Researcher: The target is the bacterial hydroxyphenylacetyl-CoA thioesterase PaaI: MDPISKATAIVDLMYNKDPYSQWLGIERIEDGPGISVLRMKIRAEMLNGFSIAHGGLTYSLADSALAFASNSHGRKCVSVETAISHLAPVHEGDILTARAVEKNISNKIALYEVDITNQNGKLVASFRGTVYRTSQEWLQI

The starting binder is this antibody Fv: VH: QVQLVQSGAEVRKPGASVKVSCKASGDSFRNYEISWVRQAPGQGLEWMGGISISLDFANYAQAFQGRVTITANESTSTAYMELSSLRSEDTAIYYCARIDLPRARAEYWGAGTLVTVSS VL: DIQMTQSPSTLSASIGDRVTITCRASEGISSYLAWYQQKPGKAPKLLIYKASNLQSGAPSRFSGSGSGTDFTLTISSLQPDDFATYYCQQSKSLPYTFGGGTKLEIK

Folding the sequences together gives this model.
């Protein structure tokens, strides 16, 4: 199985067992080894008391992108540390795109950056995540 | 079995509008878009636009921006393409297709809807 | 917009021939290319996705190769059912453009 097809198969397994990402309405745009591109629309129930999106929504989108990108090589990964900077307000109806890229990978540790942009290409959040790479595999056949 | 069922053939005069429907059925898969692709007589395939039904978010080819409106009704799993200010050049077969974005494939297609624009 | 150039526009071949059709993108599209077969009066039918993956139910005589900008569809031994028009489509960037088509005819 080539690396891109392997990544897509793994992310299928993850997404199908991920009711949280499904409830958020996260769409997968691109899968690949160490890569994930996700898209999500901000709904009215996702707003805070200032009528802008809760910071947790952008975090959740980035966290799913981290998970799909890091696990896409085949080994099961768990997050160790994440941080997010919120750079612009996010409004109801905004279409957010998260692009996860692998910055470094070693036997046990990998680092990812996830940029979140709105439908106009404006950067609304910047996220960094470190994952631990376990010895367990997603695909046994 | 996944099926895309399109509305029937239409005849219109120049300047009118037409709305074509595409109903998807056969599974519960949600990570897809419905694309609209047209083919004029003797010509190739032309991508017009597409919609994520679950996000209710449409994208359009620049050539059709301002004349085409793509909408969806999630409860009926139906997408709609409306083309306005029709010209004789808009005479074509209009197809809908279900796009699996991560796999970059249009696995399922409707049978097409012939739209004829004539005086 | 990414332009997709197919060649040849028309190809005449005999049953049993090995046939190749090419598709070139105006900029890199990685492996985000699909090949479709279309017969007169019918909707397009998917043959190959992500450049080289054979669609379930497509005949094994069809294969795809390439990445980046240059892609090839190959029919290893042409059959009567294969006379049709073939289109490539990129899905790397909106709008998801098609090639101009290659009409495969009986010689």
């Amino acid at each position: 199985m080539d690396p891109i097809s392997k990544a897509t198969a793994i992310v299928d397994l993850m997404y199908n067992k991920d009711p949280y990402s499904q409830w958020l309405g996260i769409e997968r745009i691109e899968d690949g080894p160490g890569i994930s591109v996700l898209r999500m629309k901000i709904r009215a129930e996702m707003l805070n008391g200032f009528s802008i999106a809760h910071g947790g929504l952008t975090y959740s989108l980035a966290d799913s992108a981290l998970a799909f990108a890091s696990n896409s090589h085949g080994r099961k990964c768990v997050s160790v540390e994440t941080a997010i900077s919120h750079l612009a307000p996010v409004h109801e109806g905004d279409i957010l795109t998260a692009r996860a890229v692998e910055k470094n990978i070693s036997n046990k540790i990998a680092l990812y950056e996830v940029d979140i942009t709105n439908q106009n290409g404006k950067l609304v959040a910047s996220f960094r995540g470190t994952v631990y790479r376990t010895s367990q595999e997603w695909l046994q056949i | 079995q996944v099926q895309l069922v399109q509305s029937g053939a239409e005849v219109r005069k120049p300047g009118a509008s037409v709305k074509v429907s595409c109903k998807a059925s056969g599974d519960s898969f949600r990570n897809y878009e419905i694309s609209w692709v047209r083919q004029a007589p003797g010509q190739g395939l032309e991508w017009m636009g597409g919609i994520s039904i679950s996000l209710d978010f449409a994208n359009y080819a620049q050539a059709f921006q301002g004349r085409v409106t793509i909408t969806a009704n999630e409860s009926t799993s139906t997408a709609y393409m409306e083309l306005s200010s029709l010209r004789s050049e808009d005479t074509a077969i209009y197809y809908c297709a279900r796009i699996d974005l991560p796999r970059a494939r249009a696995e399922y297609w409707g049978a097409g809807t012939l739209v004829t624009v004539s005086s | 917009d990414i332009q997709m150039t197919q060649s040849p526009s028309t190809l005449s071949a005999s049953i049993g021939d090995r046939v190749t059709i090419t598709c070139r993108a105006s900029e890199g599209i990685s492996s985000y290319l699909a090949w479709y077969q279309q017969k007169p009066g019918k909707a397009p039918k998917l043959l190959i996705y992500k450049a080289s993956n054979l669609q379930s139910g497509a005949p094994s005589r069809f294969s795809g190769s390439g990445s980046g900008t240059d892609f090839t569809l190959t029919i290893s031994s042409l059959q009567p059912d294969d006379f049709a028009t073939y289109y490539c489509q990129q899905s790397k960037s909106l709008p998801y453009t098609f090639g101009g088509g290659t009409k495969l005819e009986i010689k």

Where do they meet?

Modeller: Mainly on the target's strand residues E27 to D31, R39 to K41 and I95, with helix residues I4 and T8 alongside. Antibody residues carry H: or L: for heavy or light chain, numbered sequentially along each; unprefixed residues are the target's. All structures and binding outcomes here are computed, not measured.

Researcher: Take H:R30T/H:L55M/H:R103N. H:R30 has no steady contact, H:L55 lies against E27, R39 and K41, and H:R103 touches T8 and forms a salt bridge with D12. True or false: predicted binding changes very little from the start.

Modeller: False; it improves, and this variant becomes the incumbent, our best so far. H:T30 stays uninvolved. H:M55 keeps leucine's contacts, including a backbone hydrogen bond to K41, and adds M40 and I95. H:N103 packs against E30 and D31 and hydrogen-bonds to the backbones of I29 and D31. Closer fit plausibly outweighs the lost salt bridge, though no single mutation can take the credit.

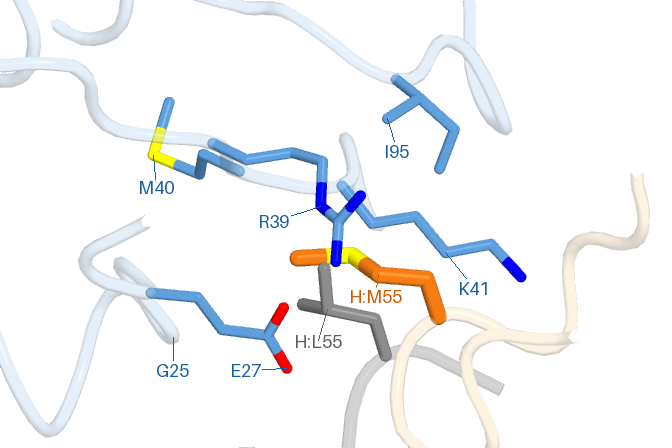
H:L55M beside E27, R39, M40, K41 and I95, with the old side chain gray, the new one orange and target residues blue. In every panel, a dashed line is a polar contact in that particular model; the text goes by what most predictions agree on, which may be fewer bonds.

Researcher: H:M55L/H:L101K/H:N103R reverses two of those mutations and replaces H:L101, which grazes R28, I29 and R39 from CDR-H3. Does it bring stronger predicted binding than the incumbent's?

Modeller: No, binding is predicted to weaken sharply, and no reliable pose emerges. Lysine near two arginines could be unfavorable, but the reversions may suffice to explain it.

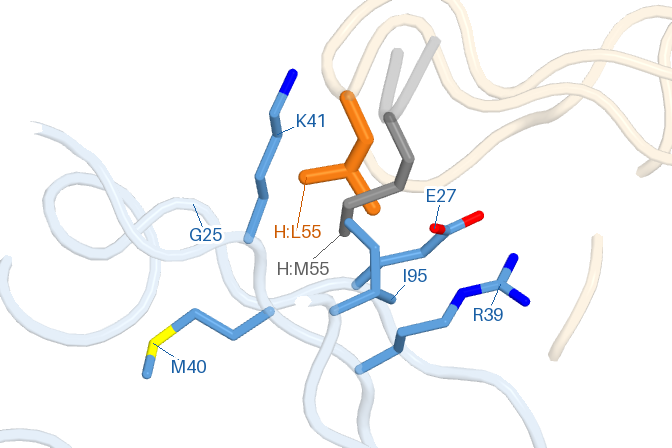
H:M55L near E27, R39, M40, K41 and I95.

Researcher: H:N31 aside, the light chain has its own position 31, a CDR-L1 serine with no lasting target contact. What consequence does L:S31I have?

Modeller: Predicted binding becomes weaker. Isoleucine makes no steady contact either, so the contacts don't explain the loss.

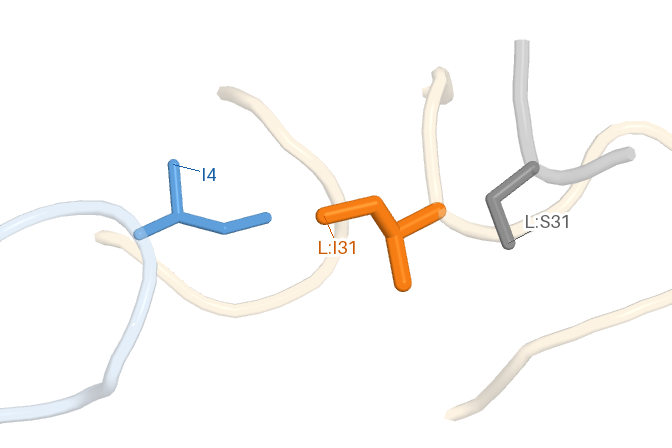
L:S31I with target residue I4.

Researcher: H:P102 in CDR-H3 rests against R28, E30 and D31. Would H:P102V tighten or loosen the grip?

Modeller: Loosen it greatly, by prediction, leaving the placement uncertain. Proline's ring restricts the backbone, so it may hold the loop in a shape that fits this strand.

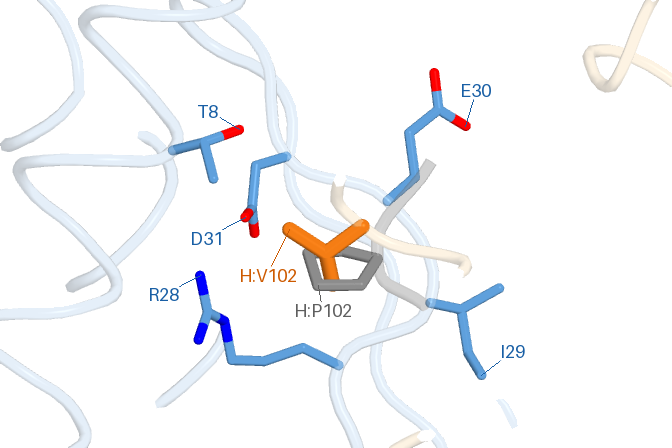
H:P102V near R28, I29, E30 and D31.

Researcher: H:N103 bonds to the backbones of I29 and D31. Is binding impaired by H:N103R alone?

Modeller: Yes, severely in the prediction, with no trustworthy pose. Although the starting design accommodates arginine, compact asparagine appears to suit the incumbent far better. Hydrogen bonding to the strand seems more useful than positive charge near acidic residues.

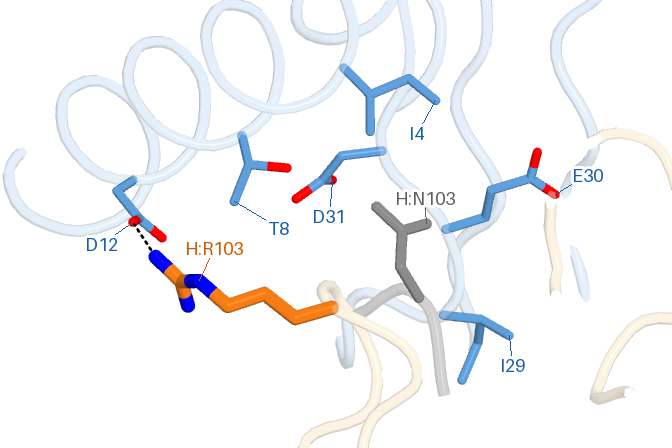
H:N103R near T8, D12, I29, E30 and D31.

Researcher: H:E33 in CDR-H1 forms a salt bridge with R39. Does the H:E33L variant bind more tightly than the incumbent?

Modeller: No; predicted binding is much weaker and the pose is unresolved. Leucine cannot pair with arginine, which suggests the salt bridge is an anchor.

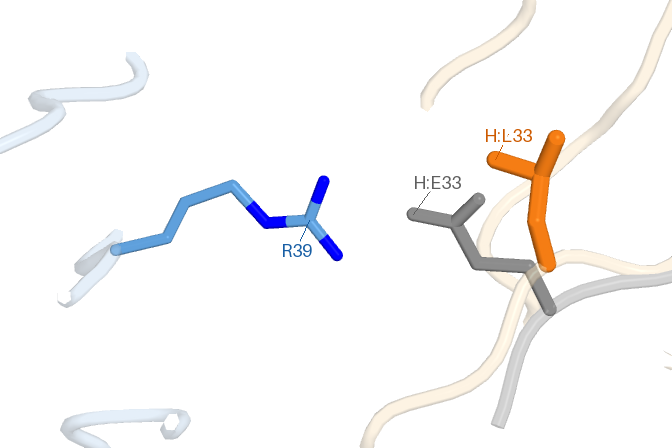
H:E33L beside R39, with the variant laid onto the earlier design's pose.

Researcher: In H:S52Y/H:P102E/L:N53Y, the serine skims E27 and R39, the proline meets R28, E30 and D31, and the asparagine skims D2 and I4. True or false: predicted binding hardly changes.

Modeller: False; it deteriorates badly, without a dependable pose. Losing proline again is a likely contributor, and glutamate could repel E30 and D31. The tyrosines can't be judged separately.

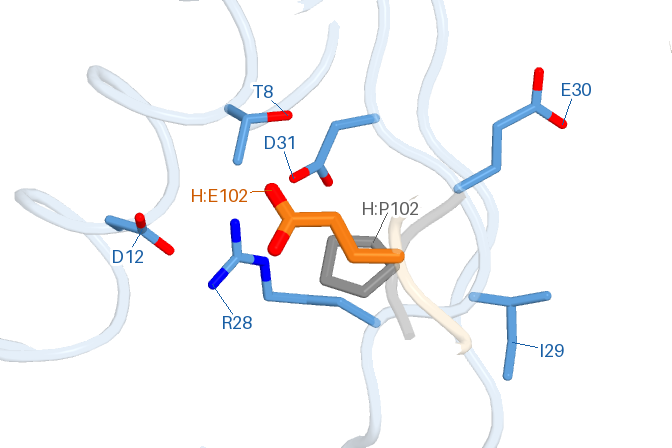
H:P102E near R28, E30 and D31, with the variant laid onto the earlier design's pose.

Researcher: H:S52F/H:D56E/H:L101T changes three marginal contacts: H:S52 with E27 and R39, H:D56 with K41, and H:L101 with R28, I29 and R39. Does stronger binding result?

Modeller: No, it is predicted to fall steeply, and the antibody has no convincing placement. Phenylalanine might crowd CDR-H2, or threonine might offer I29 too little nonpolar surface.

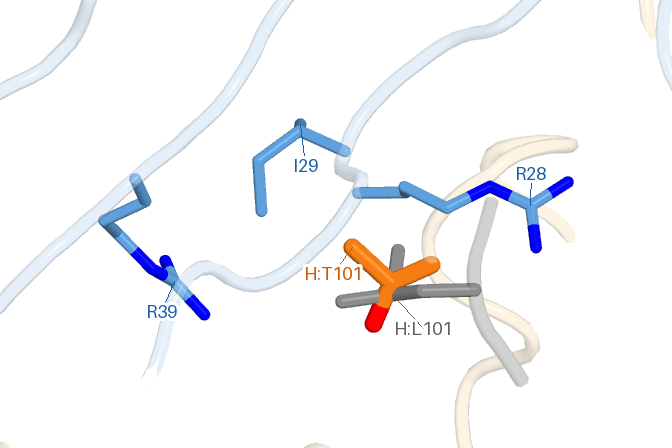
H:L101T near R28, I29 and R39, with the variant laid onto the earlier design's pose.

Researcher: H:F57 sits against I95 and Q119, H:L101 brushes I29 and the two arginines, and L:Y32 packs against E30 and hydrogen-bonds to it. What does H:F57M/H:L101V/L:Y32A do?

Modeller: Predicted binding becomes far weaker, with no settled pose. Two aromatic rings and a hydrogen-bonding hydroxyl disappear together, so lost contact is plausible, but the blame can't be divided.

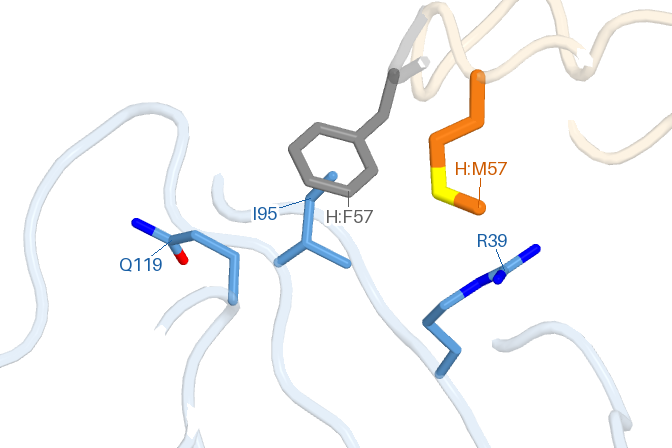
H:F57M near R39, I95 and Q119.

Researcher: H:S54 in CDR-H2 hydrogen-bonds to E27, H:M55 spans E27, R39 to K41 and I95, and L:Y32 holds E30. Would H:S54N/H:M55W/L:Y32N tighten or loosen the grip?

Modeller: The modelled grip loosens considerably. H:N54 has no steady contact, H:W55 lies against G25 and E27 only, and L:N32 scarcely reaches E30. The bond from H:N31 to R28's backbone also goes, as does H:F57's contact with Q119. Tryptophan may be too bulky for the space that flexible methionine fills.

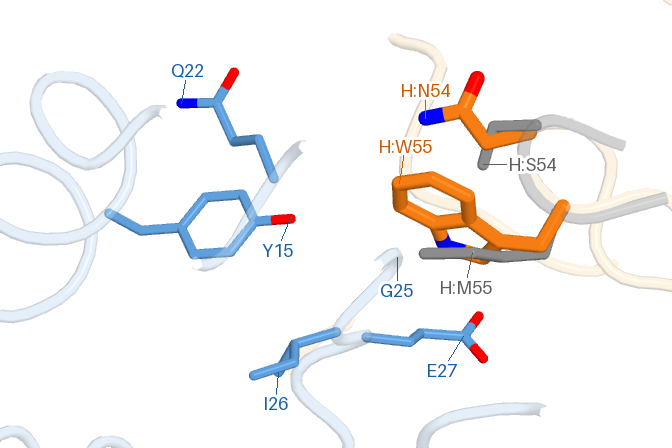
H:M55W/H:S54N near G25, I26 and E27, with the old binder laid onto the new pose.

Researcher: H:N103S puts a smaller polar residue where asparagine meets I29, E30 and D31. Is binding impaired?

Modeller: Yes, heavily, the prediction says, and no pose is credible. Serine may be too short to reproduce asparagine's packing and its bond to D31. With arginine also faring poorly, length and bonding geometry both seem important.

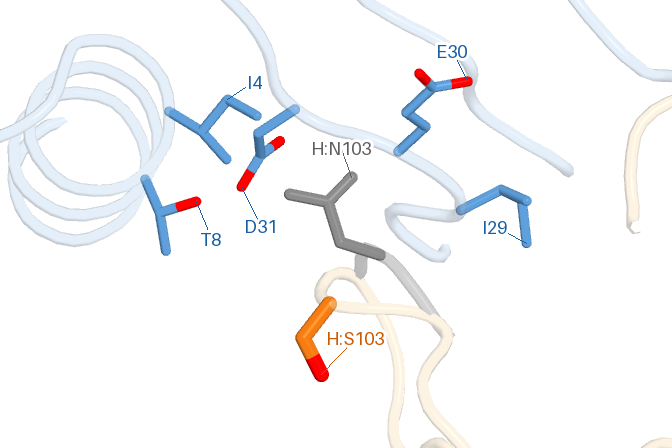
H:N103S near I29, E30 and D31.

Researcher: H:S52 lightly contacts E27 and R39, while H:S54 and L:Y32 hydrogen-bond to E27 and E30 respectively. Does H:S52A/H:S54D/L:Y32D bind more tightly?

Modeller: No; it is expected to bind far more weakly. H:A52 just brushes R39, H:D54 sits near E27, and L:D32 near E30. Trading hydrogen bonds for like-charge repulsion is the likely cause.

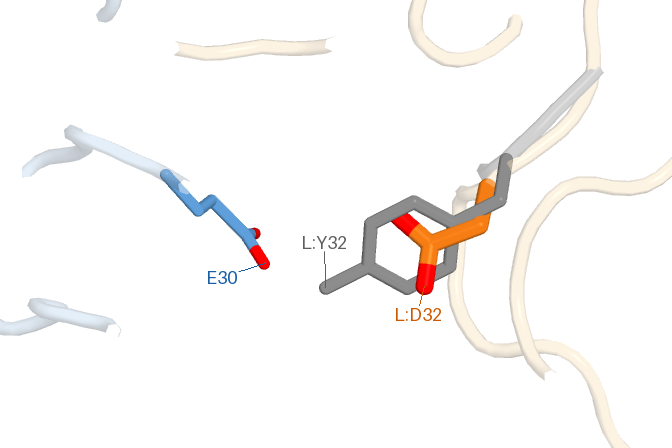
L:Y32D beside E30.

Researcher: H:S54P/H:D56Y/L:Y32F alters those same partners of E27 and E30, plus the aspartate grazing K41. True or false: predicted binding changes very little.

Modeller: False; it deteriorates greatly, and the pose is left in doubt. Neither proline nor phenylalanine has a hydroxyl to offer a glutamate, which may explain it, though H:D56Y could contribute.

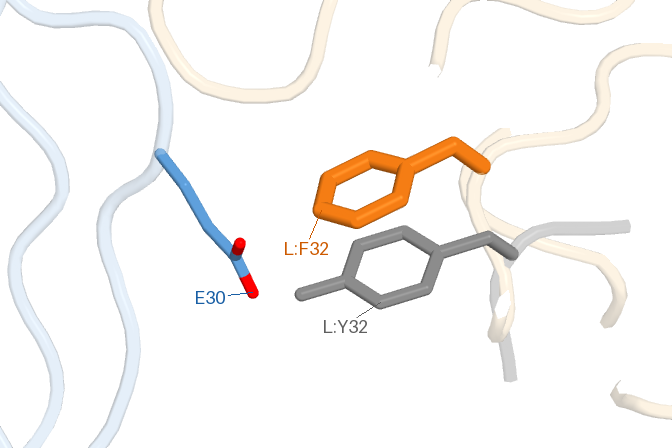
L:Y32F beside E30.

Researcher: H:L101 still makes only glancing contact with R28, I29 and R39. Does H:L101F bring about stronger binding?

Modeller: Yes, stronger binding is predicted, and this becomes the incumbent. H:F101 packs against I29, and H:N31 gains contact with E27. The larger nonpolar ring probably fills space that leucine leaves open.

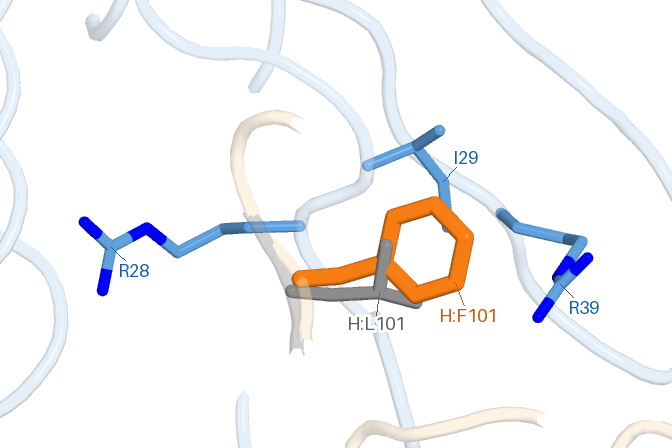
H:L101F near R28, I29 and R39.

Researcher: What consequence does H:F57Y have, adding a hydroxyl to the ring against I95 and Q119?

Modeller: Essentially none in the prediction, so the incumbent stays. Tyrosine keeps both contacts, suggesting that the ring does the work and the hydroxyl adds little.

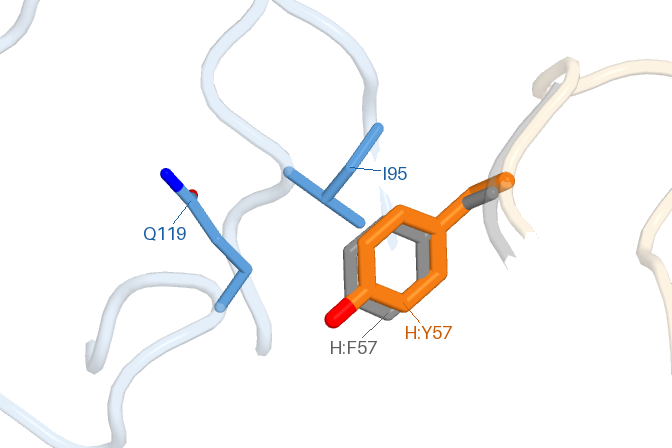
H:F57Y beside I95 and Q119.

Researcher: H:S54K puts a positive charge in place of the serine bonded to E27. Tighter or looser?

Modeller: Looser, as modelled. Lysine only grazes E27 and forms no salt bridge. Its long side chain probably can't present the charge where serine's hydroxyl fits.

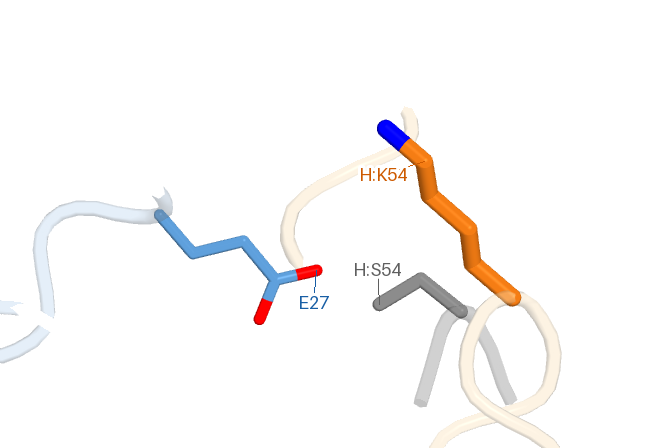
H:S54K beside E27.

Researcher: H:S52 skims E27 and R39, H:F57 meets I95 and Q119, and H:A104 in CDR-H3 brushes I29. Is binding impaired by H:S52G/H:F57Y/H:A104Y?

Modeller: Yes, predicted binding drops drastically, with no reliable pose. H:F57Y alone is neutral, so suspicion falls on glycine making CDR-H2 too flexible or H:Y104 crowding the strand.

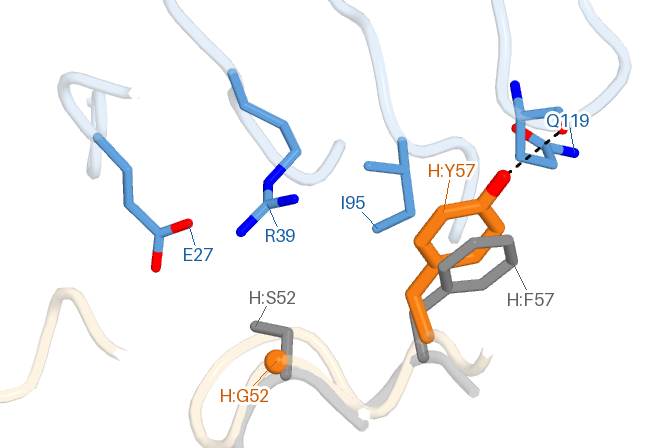
H:F57Y/H:S52G near E27, R39, I95 and Q119.

Researcher: Which design is best overall?

Modeller: The one carrying H:R30T/H:L55M/H:L101F/H:R103N. It is predicted to bind far better than the start, with a confidently modelled interface: VH: QVQLVQSGAEVRKPGASVKVSCKASGDSFTNYEISWVRQAPGQGLEWMGGISISMDFANYAQAFQGRVTITANESTSTAYMELSSLRSEDTAIYYCARIDFPNARAEYWGAGTLVTVSS VL: DIQMTQSPSTLSASIGDRVTITCRASEGISSYLAWYQQKPGKAPKLLIYKASNLQSGAPSRFSGSGSGTDFTLTISSLQPDDFATYYCQQSKSLPYTFGGGTKLEIK

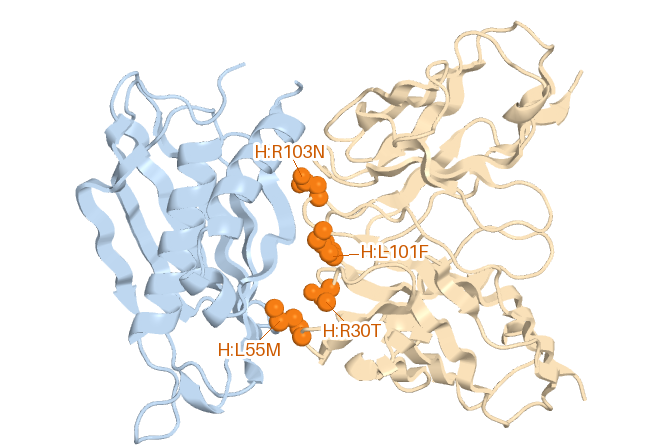
The whole final complex, with the target pale blue, the binder pale orange and side chains that differ from the start as orange spheres.

Researcher: So what does this target want from a binder?

Modeller: The predictions favor a CDR-H3 fitted closely to the R28 to D31 strand: an aromatic H:F101 on I29, a rigid H:P102, and H:N103 bonding to the target's backbone. Nearby, they favor acidic H:E33 opposite R39, a small hydroxyl at H:S54 for E27, and phenylalanine or tyrosine at H:57 against I95 and Q119.

Flexible H:M55 across R39 to K41 and L:Y32 on E30 also appear useful, though neither is changed alone. In the final model, H:N31 bonds to R28's backbone, and L:K50 packs against I4 and pairs with E30.

The predictions argue against acidic side chains facing E27 or E30, against giving up the proline, asparagine or R39 salt bridge, and, less firmly, against added bulk at H:52, H:55 or H:104. Opposite charge alone is no guide: both H:S54K and H:N103R weaken predicted binding despite the acidic residues nearby.